# Mutating a minibinder against a Luteitalea pratensis monooxygenase

Target, antibiotic biosynthesis monooxygenase: MSEASVEVRVEWSVLPPQVDAVGGVLHALLSATRGEPGCRTCTLATDMGTLVTLRLREVWDSEDALRQHLRSPRFEALASLLESAITQPRVEFVLPTGTRGFEYARGVRDAIEGTR

Starting binder, 71 residues: MLSDEEARRRIREIAREAGGDKEKAARDLLEFIRENPENFEKYGFEGFLDSIDSPAALALARALYQLLLAQ

Folding the sequences together gives this model.
């Protein structure tokens, strides 16, 4: 009982004509993410309505595994993909210490660049 | 249709020519995709590229650039 799993939850919406390309890129991204050390699950759900809402859920074995993922090009690719969203994406990191927003990821990535 | 190896080589050239300018890399990759749609069929771009605004296509190309060139 040494480490608790942690979660990432991402929700965003796209226009229906965008769905095939967003889905294609996202499928490749999720496949690569599932291969990362400590990735326990990585699932996508879609909700069809006036807009297509995408809900991504990742479960990582530990916060350390999640932090390594946040520094990776795969997370950078996800952030770029979210720029296609027509609504403000919701990004949550469910940690042992509570739920954090996108600033958590920015802090993890900036710490690498700012570390002396 | 280019071979997988030649497509990867061309993508690396796009990255080198961009010199770290991610916006230029995304634009050049998007043009490469438009010129070689069969090489990117699994990403679902074919119908998308004819019907979708350039900003959304650039965001997707930027994401794909980072994914493919992070090897």
């Amino acid at each position: 009982m040494s480490e608790a799993s942690v979660e990432v939850r991402v929700e965003w919406s796209v226009l229906p004509p965008q769905v095939d390309a967003v889905g294609g890129v996202l499928h490749a991204l999720l496949s690569a993410t599932r291969g990362e050390p400590g990735c326990r699950t990585c699932t996508l759900a879609t909700d069809m309505g006036t807009l297509v809402t995408l809900r991504l859920r990742e479960v990582w074995d530990s916060e350390d595994a999640l932090r390594q993922h946040l520094r990776s090009p795969r997370f950078e690719a996800l952030a770029s993909l979210l720029e296609s969203a027509i609504t403000q994406p919701r990004v949550e990191f469910v940690l042992p210490t509570g739920t954090r927003g996108f600033e958590y990821a920015r802090g993890v990535r900036d710490a690498i660049e700012g570390t002396r | 249709m280019l071979s997988d190896e030649e497509a990867r080589r061309r993508i690396r050239e796009i990255a080198r020519e961009a010199g770290g300018d991610k916006e230029k890399a995304a634009r050049d990759l998007l043009e490469f995709i438009r010129e070689n749609p069969e090489n990117f069929e699994k990403y679902g771009f074919e119908g998308f590229l004819d019907s979708i605004d350039s900003p959304a296509a650039l965001a997707l190309a930027r994401a794909l650039y980072q994914l493919l060139l992070a090897q």

The site is helical and covers two stretches of the target, roughly Pro17 to Ala32 and Pro73 to Ser84. Small and aliphatic side chains, including Ala21, Val22, Val25, Ala28, Leu29, Ala77 and Leu81, lie alongside polar ones such as Gln18, Glu76, Ser80 and Glu83. The binder meets them mainly with helix 5, with further contacts from helices 2, 3 and 4.

Every structure and outcome here comes from computation, and none from an assay. Each mutant is built on the current lead, initially the starting binder, and compared with it.

## Pro55→Gly/Ala59→Glu

The predicted effect of Pro55→Gly/Ala59→Glu is strongly negative, and the mutant cannot be placed on the target with confidence. Both positions are in binder helix 5. Pro55 has no steady target contact, while Ala59 rests against target Glu83. A glutamate there could repel Glu83, and glycine could loosen the start of the helix, but the pair does not separate these possibilities.

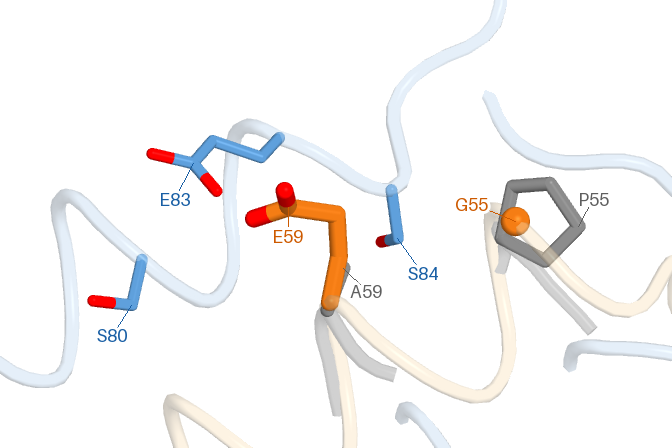
Pro55→Gly/Ala59→Glu overlaid on the lead's pose near target Ser80, Glu83 and Ser84, with old side chains gray, new ones orange and target residues blue. Throughout, dashed lines are the polar contacts of just the one model drawn; a bond that most other predictions lack is treated as absent in the text.

## Lys42→Thr/Leu60→Phe

Computed binding drops sharply with Lys42→Thr/Leu60→Phe, leaving no reliable pose. Binder Lys42, in helix 3, only grazes target Gly24, whereas Leu60, in helix 5, sits against Ala21, Val22 and Leu81. A rigid aromatic ring may fit that patch poorly, though the threonine could also contribute.

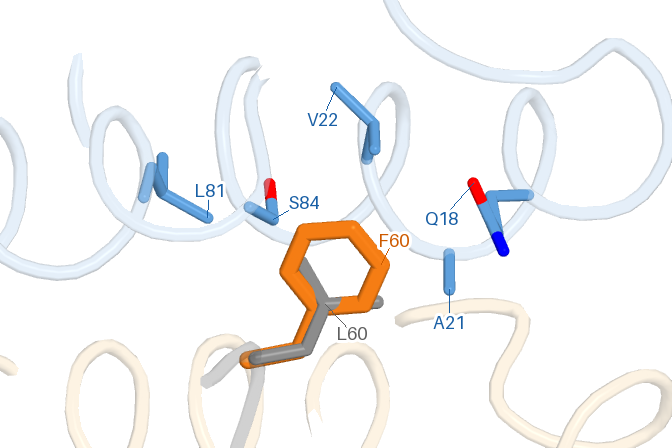
Leu60→Phe with target Gln18, Ala21, Val22, Leu81 and Ser84.

## Leu60→Glu

Leu60→Glu is heavily disfavored by the calculation, and its position on the target is uncertain. This single mutation puts a carboxylate where leucine meets target Ala21, Val22 and Leu81. None of those side chains can compensate a charge, so the likely cost is both lost hydrophobic packing and the removal of water from an acid.

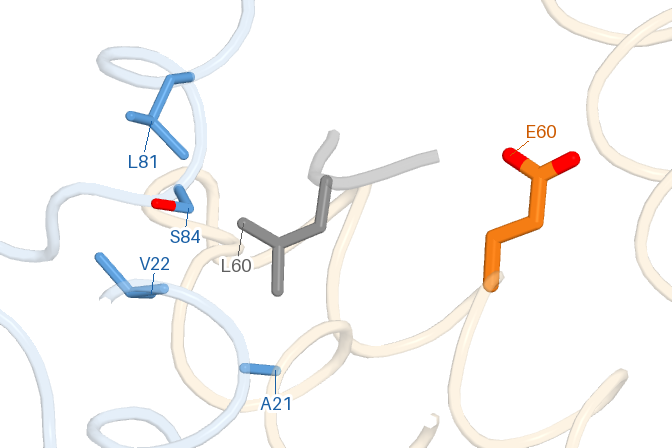
Leu60→Glu overlaid on the lead's pose, with target Ala21, Val22, Leu81 and Ser84.

## Leu60→Asp/Leu67→Met

With Leu60→Asp/Leu67→Met, computed binding again falls a long way, and no dependable pose emerges. Aspartate brings a shorter acid to the same nonpolar patch. Binder Leu67, two turns along helix 5, normally lies against target Ala28, Leu29 and Ala77. Given the glutamate result, the aspartate could account for the loss alone, so the tolerance for methionine remains unknown.

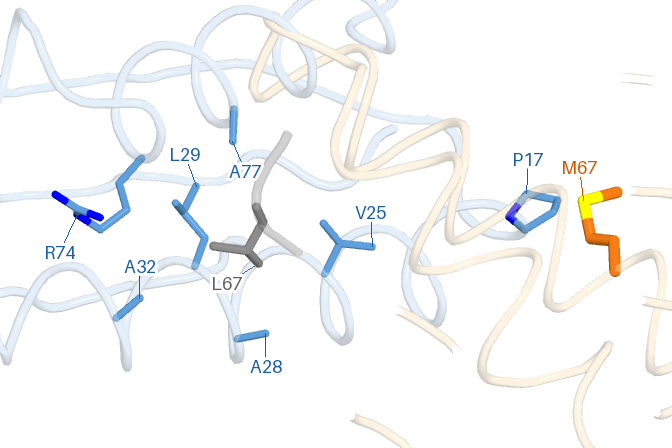
Leu67→Met overlaid on the lead's pose, with target Val25, Ala28, Leu29 and Ala77 among the neighbors.

## Phe48→Ala

Phe48→Ala leaves computed binding about level. The phenylalanine, in binder helix 4, covers target Gln18 and Ala21, while alanine only brushes Ala21. Meanwhile, binder Gly44 gains a backbone-to-backbone hydrogen bond with Ala21. Either that bond offsets the lost packing or the ring contributes little. The lead keeps Phe48.

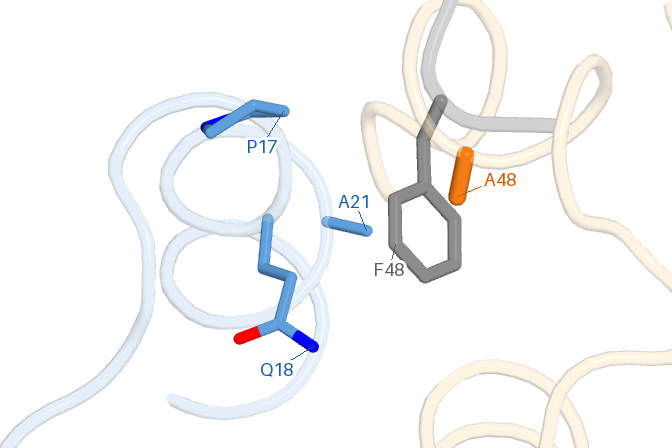
Phe48→Ala with target Pro17, Gln18 and Ala21.

## Gly44→Leu

The calculation strongly disfavors Gly44→Leu and finds no convincing pose. Gly44 lies in the binder loop between helices 3 and 4, in light contact with target Asp20 and Ala21. Glycine permits close backbone approach and turns that other residues adopt poorly. Leucine may crowd the target helix or distort the loop.

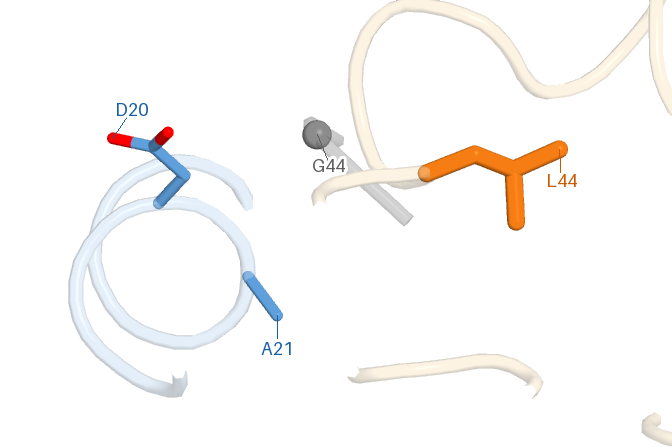
Gly44→Leu with target Asp20 and Ala21.

## Gln66→His

The predicted effect of Gln66→His is neutral. In binder helix 5, Gln66 packs against target Glu76 and Ala77 and hydrogen bonds to Glu76, Ser80 and the Ala77 backbone. Histidine keeps the packing but none of those bonds, and the salt bridge from binder Lys22 to Glu76 also disappears. These polar contacts seem to add little net benefit, perhaps because water satisfies the same groups. The mutation is not kept.

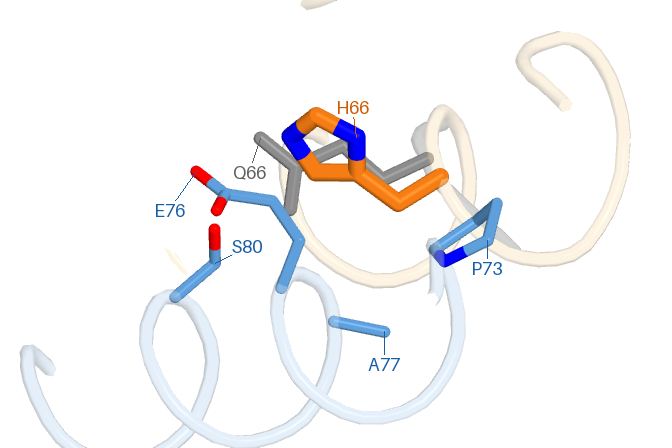
Gln66→His with target Pro73, Glu76, Ala77 and Ser80.

## Leu60→Lys

Computed binding goes down with Leu60→Lys, and the pose is unresolved. The decline is smaller than with glutamate, possibly because lysine's long hydrocarbon stem partly imitates leucine. Still, charge of either sign appears ill suited to target Ala21, Val22 and Leu81.

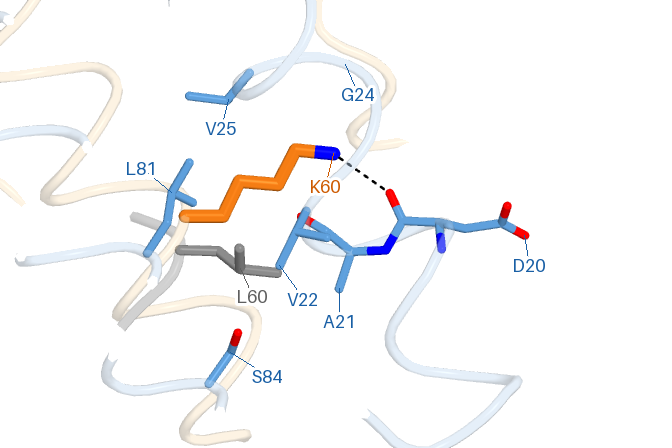
Leu60→Lys with nearby target residues, including Ala21, Val22, Val25 and Leu81.

## Lys22→Ala/Ala59→Ser

Lys22→Ala/Ala59→Ser has a large negative predicted effect and yields no trustworthy pose. It removes the lysine in binder helix 2 that pairs with target Glu76, and adds a hydroxyl where Ala59 meets Glu83. The Gln66→His mutant loses the same salt bridge without penalty, so that loss is an incomplete explanation. Weaker helix formation with serine is another possibility, but neither mutation is isolated.

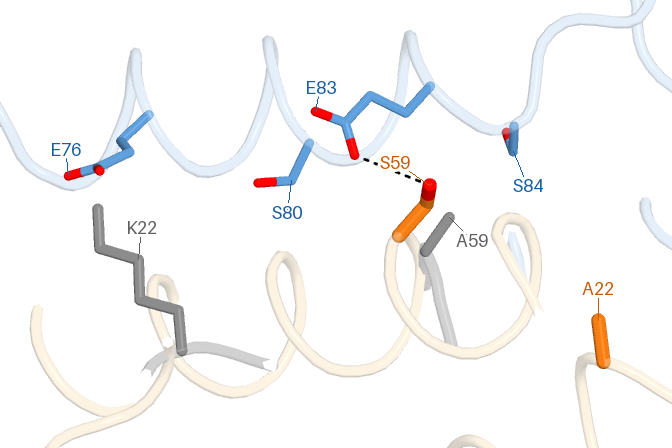
Lys22→Ala/Ala59→Ser with target Glu76, Ser80, Glu83 and Ser84.

## Ala70→Tyr

Ala70→Tyr makes no appreciable difference to computed binding. At the end of binder helix 5, both side chains contact target Pro73. Aromatic rings often stack well on proline, but this one reaches no new partner, and binder Gln66 loses its hydrogen bonds to Ser80 and the Ala77 backbone. The lead retains alanine.

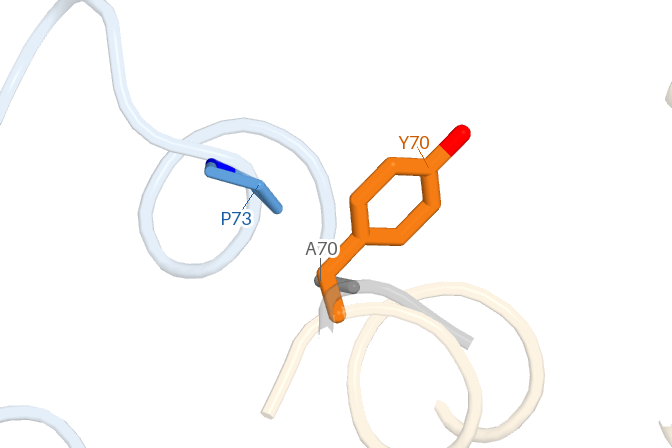
Ala70→Tyr with target Pro73.

## Tyr43→Arg

For Tyr43→Arg, computed binding falls steeply and the placement becomes unreliable. Tyr43, in binder helix 3, lies over target Gly24 and Ala28, whose minimal side chains leave a shallow surface suited to a flat ring. Arginine is flexible and charged, and probably covers that surface less well.

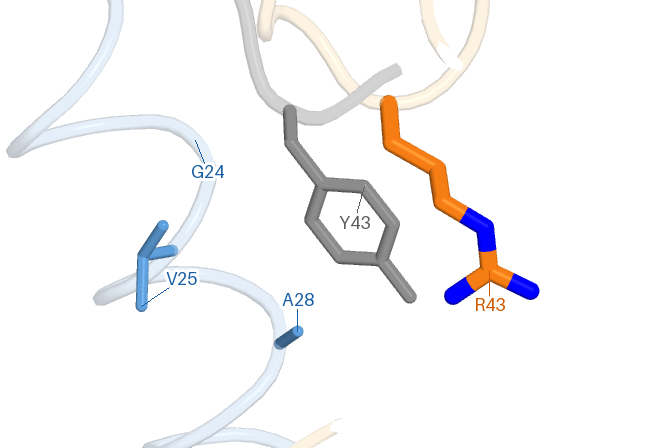
Tyr43→Arg overlaid on the lead's pose, with target Gly24, Val25 and Ala28.

## Lys42→Trp/Phe45→Leu

Lys42→Trp/Phe45→Leu is disfavored by the calculation, with no well-defined pose. Tryptophan adds bulk at a binder position that scarcely reaches target Gly24. Leucine replaces the helix 4 ring that packs against Ala21 and Val25. Crowding at the first position or thinner packing at the second could be responsible.

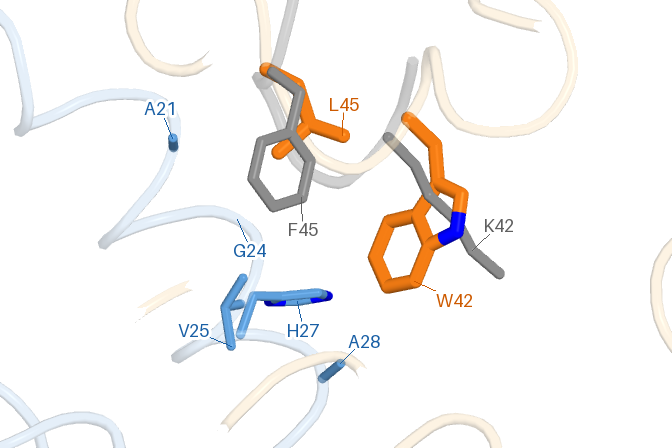
Lys42→Trp/Phe45→Leu with target Ala21, Gly24, Val25, His27 and Ala28.

## Phe48→Tyr/Gln66→Leu

The predicted effect of Phe48→Tyr/Gln66→Leu is strongly positive. Binder Tyr48 preserves the packing on target Gln18 and Ala21 and adds a hydrogen bond to Gln18. Leu66 gives up glutamine's hydrogen bonds but still lies against Glu76 and Ala77. Elsewhere, binder Gly44 forms a backbone-to-backbone bond with Ala21, Ala56 reaches Ser84, and the Ala59 backbone bonds to Ser80.

Leucine favors helices and may suit Ala77 and the hydrocarbon part of Glu76, while the extra contacts suggest closer seating overall. Neither mutation is tested alone, so the credit belongs to the pair. This mutant becomes the current lead.

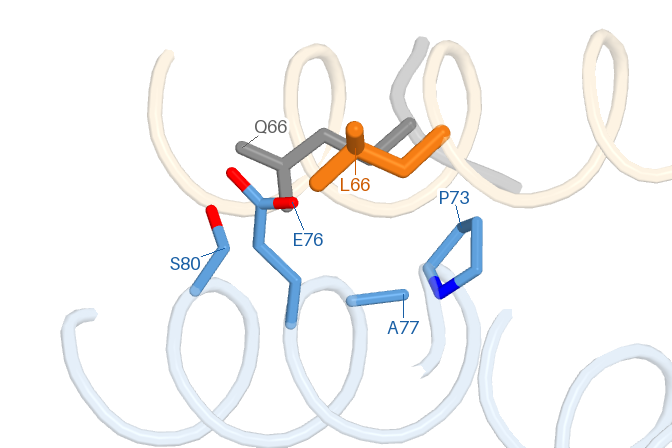
Gln66→Leu with target Pro73, Glu76, Ala77 and Ser80.

## Tyr43→Gln

Computed binding goes down greatly with Tyr43→Gln. In the current lead, binder Tyr43 lightly touches target Asp20, Ala21, Gly24, Val25 and Ala28, while glutamine skims only the first two. Such faint contacts hardly explain so large a loss. Together with the arginine result, it suggests that the ring's broad coverage, or its support of the binder's fold, matters. Tyr43 stays.

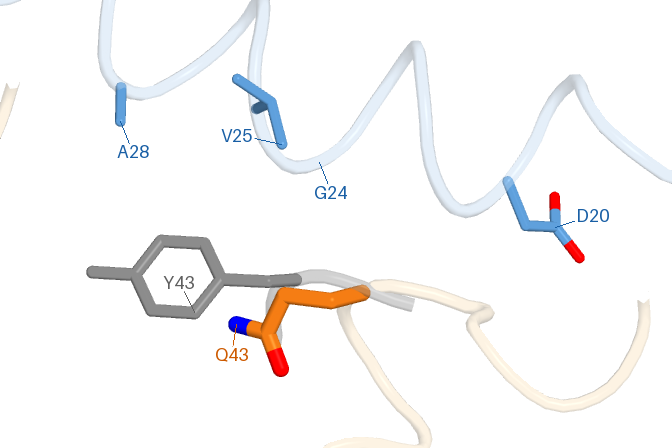
Tyr43→Gln with target Asp20, Gly24, Val25 and Ala28.

## Ala57→Gly

Ala57→Gly is favored by the calculation, although neither residue at this helix 5 position makes steady contact with the target. Binder Tyr43 and Leu60 gain packing on target Val25, and Phe45 on Ala21. In exchange, packing is lost between Leu60 and Ser84, Arg62 and Ser80, and Leu67 and Arg74.

Glycine usually destabilizes a helix, but near the helix start it may let the binder settle toward the nonpolar patch. The contacts show a shift without establishing its cause. The mutation is carried into the current lead.

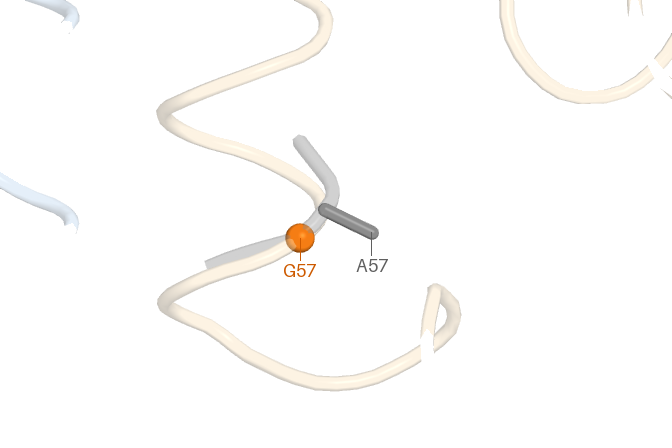
Ala57→Gly, with no target residue close enough to be drawn.

## Lys42→Ser/Ala70→Tyr

Lys42→Ser/Ala70→Tyr has a negative predicted effect. Binder Ser42 grazes target Gly24 as lysine does, and Tyr70 contacts Pro73 as alanine does, so the contacts do not explain the decline. Ala70→Tyr is neutral in the starting binder, which casts suspicion on the serine, but the background has since changed. Neither mutation is kept.

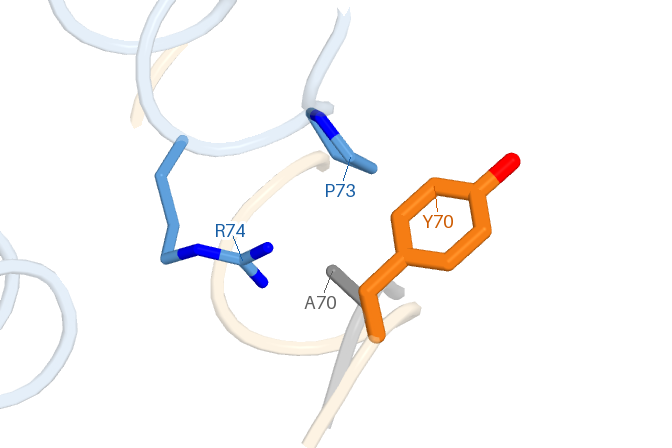
Ala70→Tyr with target Pro73 and Arg74.

## The resulting design

The best design overall carries Phe48→Tyr/Ala57→Gly/Gln66→Leu. Its computed binding is far better than that of the starting binder, and its interface is predicted with confidence.

Final sequence: MLSDEEARRRIREIAREAGGDKEKAARDLLEFIRENPENFEKYGFEGYLDSIDSPAGLALARALYLLLLAQ

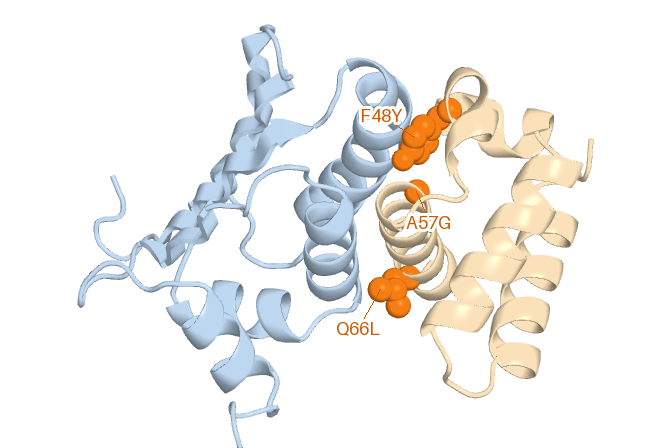
The final complex, with the target pale blue, the binder pale orange and side chains that differ from the start as orange spheres.

## What the target wants

The predictions favor nonpolar coverage at the center of the site. Binder Leu60 packs against target Ala21, Val22, Val25 and Leu81, and every mutant that replaces it does worse, with charge the clearest thing to avoid. Ala63, Leu64 and Leu67 extend this face over Val25, Ala28, Leu29, Ala77 and Leu81, though none is tested alone.

Along the target's Ala21 to Val25 helix, the calculation prefers binder Tyr43 over flexible polar residues, and Gly44 over a bulky one. Phe45 adds aromatic packing there. Tyr48 and Leu66 are favored together, covering Gln18 and Ala21 on one side and Glu76 and Ala77 on the other. The Tyr48 hydrogen bond does not persist in the final model, so it is probably not essential. Gly57 appears to help indirectly.

Around this center, binder Lys22 and Arg62 pair with target Glu76 and Glu83, and the small Ala56 and Ala59 sit close to Ser84. Keeping Lys22, Lys42 and Ala59 is prudent, although their replacements lose only in pairs, and enlarging Ala70 brings no predicted gain. Overall, the predictions favor close nonpolar packing, small residues where the backbones approach, and charges kept to the rim.